The target is a pectinesterase catalytic domain-containing protein from Limosilactobacillus.

Target sequence: MIKINRDKTITDTPVKRKRGKTRYIFQKCTIQGNVDYIFGGGSALFVECIINSIYSDEGESYICAPCTSHLRAYGFVFYHCKINCDDSQQNNYLGRPWREFAKAYFINCDMSANLLENGWHYWGDDPASVQKADFRAYQANTKLIDQYWAISSKNIPTELIASLQRYFNINL

Starting binder sequence: SRLMDVILRSENTTIIFSKVFDDDDDDDASDVADIIARLANEAGIPASVRVTDDGNIIITPSGENGRLTIQIIVR

Modelled complex:
């Protein structure tokens, strides 16, 4: 269902498609949602975006739920984004791995004070769901508690930005 | 299965898309980024969409006063 031009609705766009090689870059967008709202197995870079986690009736919010293909070097990458979390939401997470090779990096993001320090979550009720996930936060302005699969650091690895620039074919 | 609403808002255009999806289906390879890009390009804000020489897709608000708000609600 698609709605265009002042609330007109156009019905039914098919969304079942094979994953392509396309890599997506979002620049200076405002992106908001409640639960796993940035999801999928592809690679997407978010540059200078505003990310708003809004209230969820379930008591938790998650920015992203990658299911990154094991063949991809990167999943979701948030670069210089501002992350806001709804003050009335009990549990605000950065993300959780939808499947075993999930990748998500948060680089120089300005994170809300009410983001959980334990900002990384496993999928469902299964702590083993994190298997070979690779979640990273670099230069975060808040404390994040590390997991073996989700690591924060003050230092950005020397070649990471150059590697991202090559992968997404963009200057950062 | 779950219900997803995707709403794109720019200065003069609102696009609302709804889909039921099943996160157990290995063949359902929907990426939210692909959904957003197709909606922006096909349904009303193509000026915010650029395809690079490598076939990547860049989504940027158009114009100096352009804003693009993307809302994804999953239930």
């Amino acid at each position: 269902m698609i709605k265009i031009n002042r609330d007109k609705t156009i019905t039914d766009t098919p969304v079942k498609r094979k994953r392509g090689k396309t890599r997506y870059i979002f620049q200076k967008c405002t992106i908001q949602g409640n639960v796993d709202y940035i999801f999928g197995g592809g690679s997407a870079l978010f540059v200078e975006c505003i990310i708003n986690s809004i209230y969820s009736d379930e008591g938790e919010s998650y920015i992203c739920a990658p299911c990154t293909s094991h063949l991809r070097a990167y999943g979701f990458v948030f670069y210089h984004c501002k992350i806001n979390c709804d003050d009335s939401q009990q549990n605000n997470y950065l993300g959780r791995p939808w499947r075993e090779f999930a990748k998500a990096y948060f680089i120089n993001c300005d994170m809300s004070a009410n983001l959980l320090e334990n900002g990384w979550h496993y999928w469902g009720d299964d702590p083993a769901s994190v298997q070979k996930a690779d979640f990273r936060a670099y230069q975060a302005n808040t404390k994040l508690i590390d997991q073996y699969w989700a690591i924060s650091s003050k230092n950005i690895p020397t070649e990471l930005i150059a590697s991202l620039q090559r992968y997404f074919n963009i200057n950062l | 299965s779950r219900l997803m609403d995707v709403i794109l808002r720019s200065e003069n255009t609102t696009i609302i898309f709804s889909k039921v999806f099943d996160d157990d289906d290995d063949d359902d390879a929907s990426d939210v980024a692909d959904i957003i890009a197709r909606l922006a390009n096909e349904a009303g804000i193509p000026a915010s969409v650029r395809v690079t020489d490598d076939g990547n897709i860049i989504i940027t608000p158009s114009g100096e006063n352009g804003r693009l708000t993307i809302q994804i609600i999953v239930r």

Nothing here is measured in a laboratory: every structure and every outcome is a computed prediction.

The first trial, D31S+A33L+Q71H, is predicted to bind worse than the starting design. In a binder loop, D31 lies against target G40 and hydrogen bonds to the backbone of G41 and G42; serine keeps none of this. On the binder's helix, L33 still meets target Y24 and F26 and reaches A44, but neighboring D34 loses its packing on Y24. H71 preserves the contacts with target Q32. Lost loop bonds or a crowded helix could each be responsible.

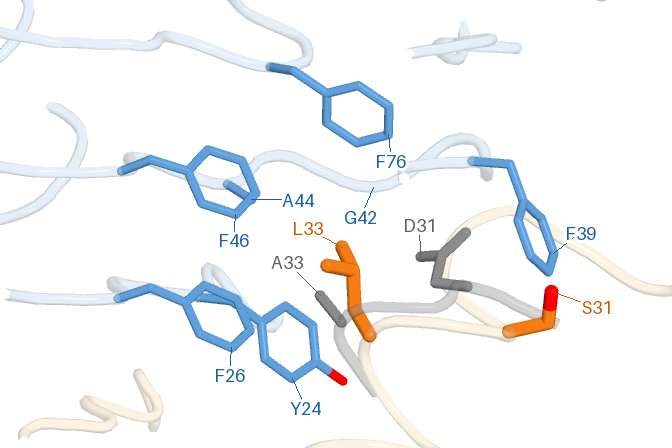
A33L and D31S near target Y24, F26, F39, G42 and A44, with old side chains gray, new ones orange and target residues blue. Each close-up shows one of several predicted models, with close polar atoms joined by dashes; the text follows the consensus of the predictions, so the two can differ.

V32S+N56D+Q71H comes out far behind in the prediction, with no reliable placement of the binder. In the starting design, helix residue V32 rests against target I38 and F39, a greasy surface poorly suited to serine, while strand residue N56 hydrogen bonds to the backbone of target R23 and F168. Without a trustworthy complex, the cause stays open.

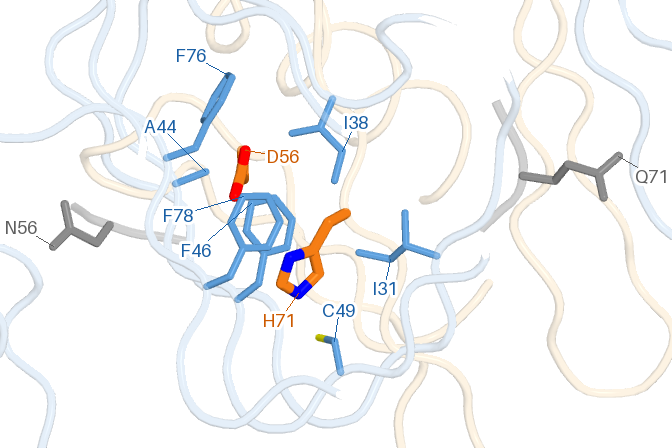
N56D and Q71H, with the variant laid onto the earlier design's pose, shown with target residues including I31, I38 and F46.

M4L+I58Y+I72V is computed to be strongly unfavorable, again leaving the binding position uncertain. All are changes to hydrophobic strand residues of the binder: M4 contacts target F39, I58 lies over I25 and Q27, and I72 meets Y37. The replacements remain largely nonpolar, which suggests that shape matters too.

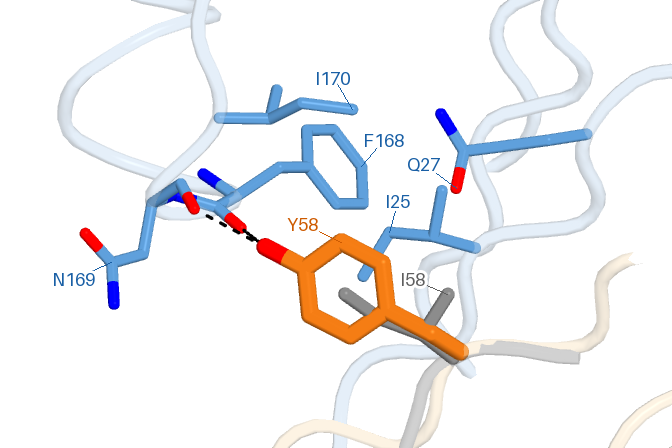
I58Y with target I25, Q27, F168, N169 and I170.

With S18T+L39F, the binder shifts and is predicted to bind much worse. Its strand residue S18 pairs backbones with target M1, a contact that threonine loses. Binder position 39, in the helix, has no lasting target contact as leucine or phenylalanine, so any effect of the larger ring is probably indirect.

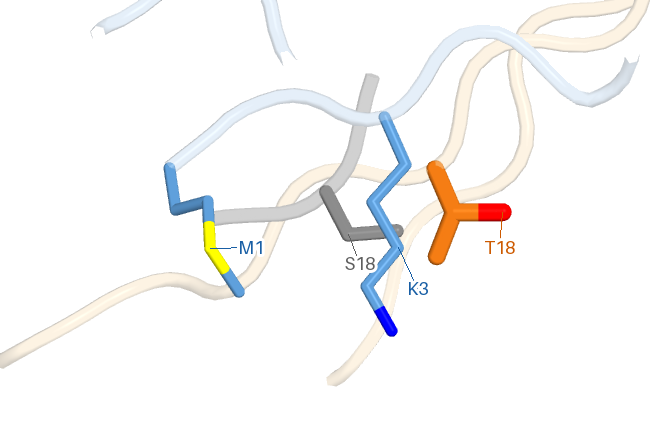
S18T with target M1 and K3.

T14S+I57V comes out behind in the prediction. Binder position 14 makes no persistent target contact either way. In its strand, V57 keeps the isoleucine's packing against target T22 and Y24 and its backbone bonds to R23 and I25, and even adds V15. The contacts do not explain the setback.

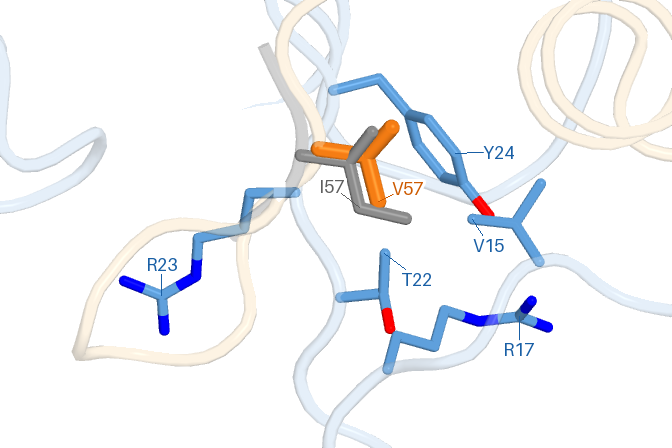
I57V with target V15, R17, T22, R23 and Y24.

D26P+T60R+V74I is predicted to bind better than the start and becomes the best design so far. Proline gives up the binder loop's salt bridge to target R99 but nestles against C67, W98 and R99, and its ring may also stiffen the loop. R60 retains the threonine's hydrogen bond and packing with target Q27. In the binder's last strand, I74 keeps a backbone bond to target N34 and adds nonpolar contact with V35. The gain belongs to the changes as a group.

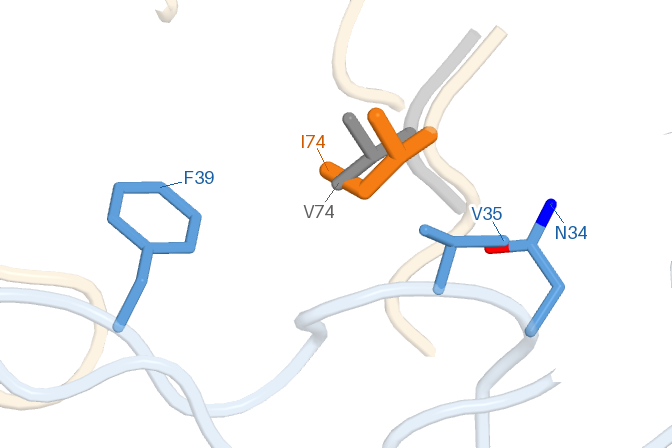
V74I with target N34, V35 and F39.

Against this new best, V32S+R38E is computed to be highly unfavorable, and the binder moves. Serine loses the valine's packing on target I38 and F39, along with the backbone bond to F39. Binder helix position 38 has no stable target contact with either charge. Since V32S appears in both this and an earlier steep decline, V32 looks like a hydrophobic anchor, though it is never changed alone.

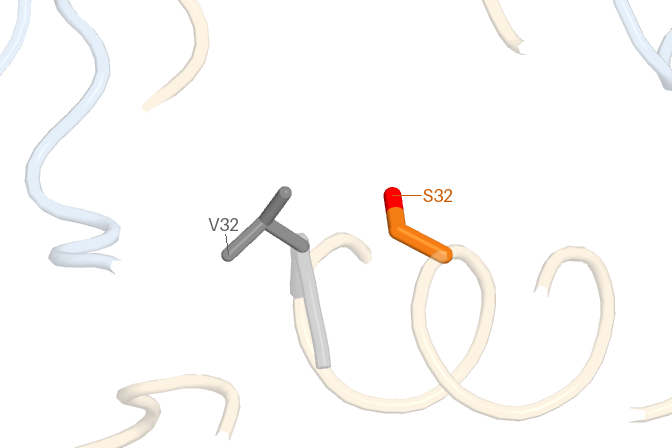
V32S, with the old binder laid onto the new pose and no target residue close enough to draw.

A33H+I70F falls far behind the best design so far in the prediction. Binder A33 fits against target Y24 and F26, whereas histidine only grazes Y24. In the strand, F70 keeps the isoleucine's contacts with target F26, C29 and I31, but the binder shifts and its R2 loses a salt bridge to target E58. Taken with the earlier A33L, this suggests little room at position 33.

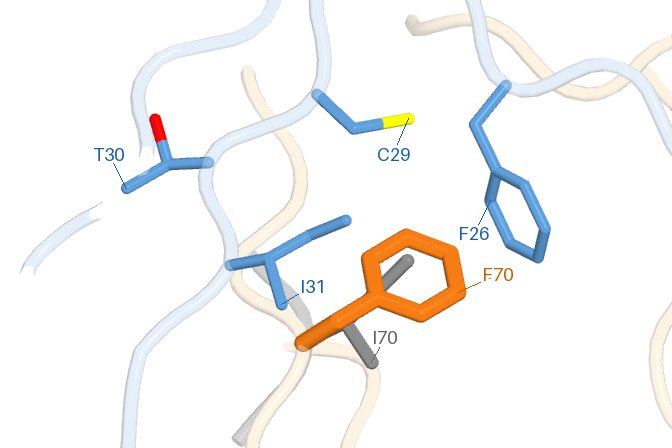
I70F with target F26, C29, T30 and I31.

K19G+E42G+G44N leaves predicted binding about the same and is not kept. Glycine removes the salt bridge from binder strand residue K19 to target D12, while binder positions 42 and 44 have no regular target contact before or after. Meanwhile, binder F21 gains packing on target F39 and W98, and binder D23 on W123. The salt bridge may be dispensable, or these gains may offset it.

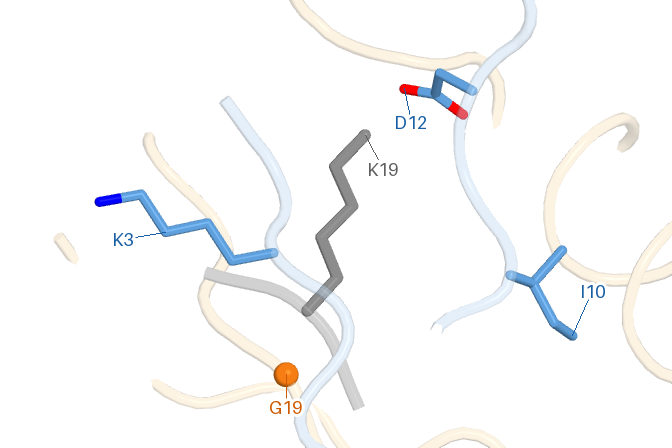
K19G with target K3, I10 and D12.

N56D+Q71D comes out roughly level in the prediction, despite a shift in the binder's position, and is also set aside. Binder D56 still contacts target R23 but loses the bond to the F168 backbone, plausibly because aspartate lacks an amide donor. Binder D71 keeps a hydrogen bond to target Q32 without the packing. This tolerance makes N56D a less likely cause of the earlier decline with V32S.

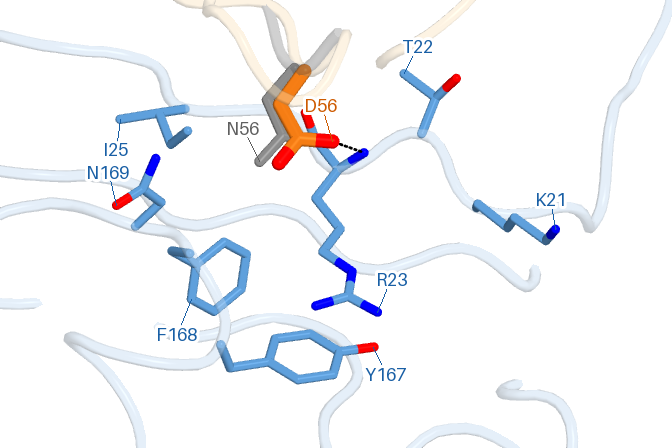
N56D with target residues including R23, I25, F168 and N169.

M4G+D54L is predicted to bind far worse. Glycine strips away the binder's M4 contact with target F39 and may loosen its strand. Leucine at binder loop position 54 still touches target N169 but cannot make the aspartate's side-chain hydrogen bond. The binder shifts, and its D23 and P26 lose contacts with target W98; new contacts elsewhere evidently do not compensate.

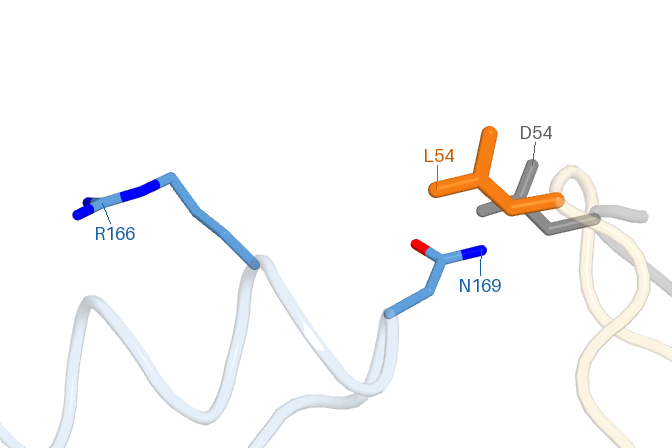
D54L with target R166 and N169.

Q71T+I74V is computed to be about neutral, so the best design so far stands. Binder T71 hydrogen bonds to and lies against target Q32, as glutamine does. The restored V74 keeps both the backbone bond to target N34 and the packing on V35, suggesting that the isoleucine's extra carbon contributes little to the earlier gain.

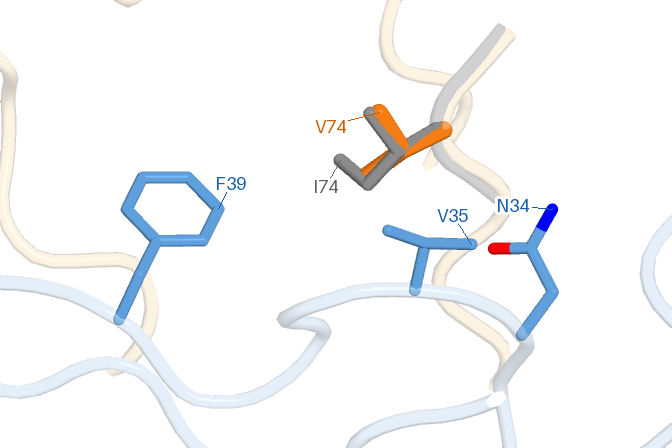
I74V with target N34, V35 and F39.

For I36H+R60Y, the prediction comes out far behind and yields no dependable complex. Binder helix residue I36 normally sits against target F26, where a polar histidine would probably fit poorly. Tyrosine replaces the flexible loop arginine that bonds to target Q27. Either change could be the cause.

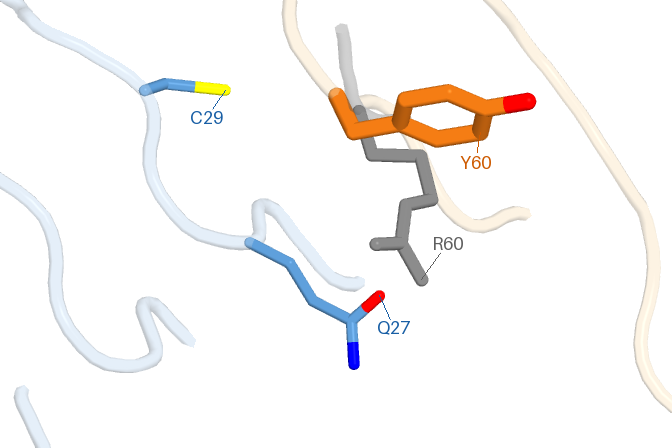
R60Y with target Q27 and C29.

K19L+D34M+I70L is computed to be very unfavorable, with the binder displaced. Binder L19 trades the salt bridge to target D12 for contact with I4, and L70 keeps the isoleucine's partners. Methionine at helix position 34 loses the aspartate's hydrogen bond and packing with target Y24. Because K19G was tolerated, suspicion falls more on that loss or on the altered shape at position 70.

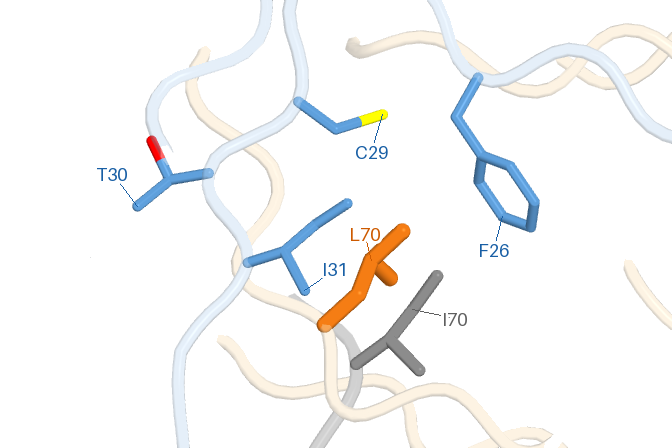
I70L with target F26, C29, T30 and I31.

F21Y+A29D comes out ahead in the prediction and is carried forward. Binder strand residue F21 only brushes target W98, whereas tyrosine settles against target F39, an aromatic partner. In the binder loop, D29 gives up the alanine's contact with W98 and P26 loses its packing, but D23 now lies against target W98 and W123. The new aromatic contact, the loop's altered fit or both may explain the gain.

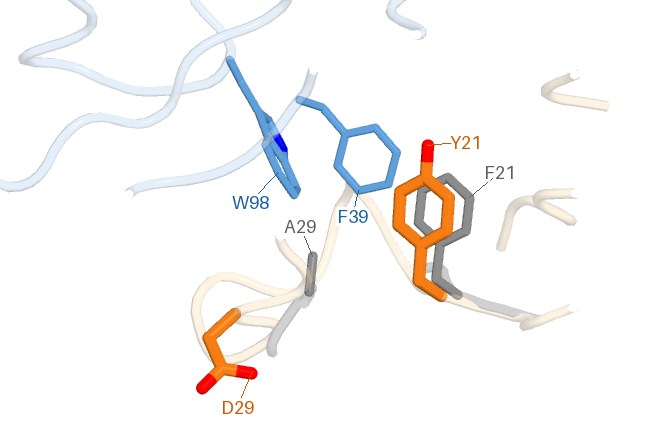
F21Y and A29D with target F39 and W98.

The best design overall carries F21Y+D26P+A29D+T60R+V74I. Its interface is modelled with confidence, and it is predicted to bind better than the start.

Final binder sequence: SRLMDVILRSENTTIIFSKVYDDDDPDDDSDVADIIARLANEAGIPASVRVTDDGNIIIRPSGENGRLTIQIIIR

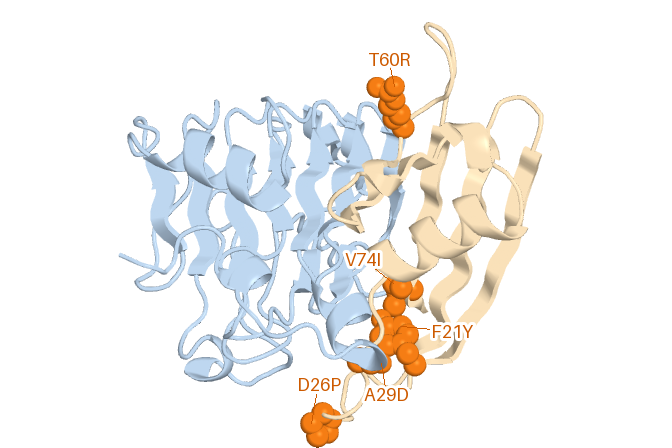
The whole final complex, with the target pale blue, the binder pale orange and side chains that differ from the start as orange spheres.

The predictions favor a binder that pairs its backbone with the target's strands: binder I57 and I59 along target R23 to Q27, and binder L68, I70 and I72 along T30 to Q32. Branched hydrophobic side chains suit these positions. The helix completes the nonpolar surface, with V32 against target I38 and F39, a small A33 against Y24 and F26, and I36 against F26. Binder M4 and an aromatic Y21 also cover target F39.

Around this core, the favored designs keep hydrogen-bonding aspartates at binder positions 31, 34 and 54, facing target G41 and G42, Y24 and N169 respectively. They also keep an acidic, proline-containing loop beside target W98 and R99. There appears to be latitude for asparagine or aspartate at binder position 56, several polar residues at 71, and valine or isoleucine at 74.

Since every trial combines changes, the cautions are inferences. The predictions argue against polar residues at binder positions 32 and 36, bulk at 33, removing the side chain at 4 and replacing the anchoring aspartates. Even mild hydrophobic swaps at 57, 70 and 72 occur only in designs predicted to bind worse.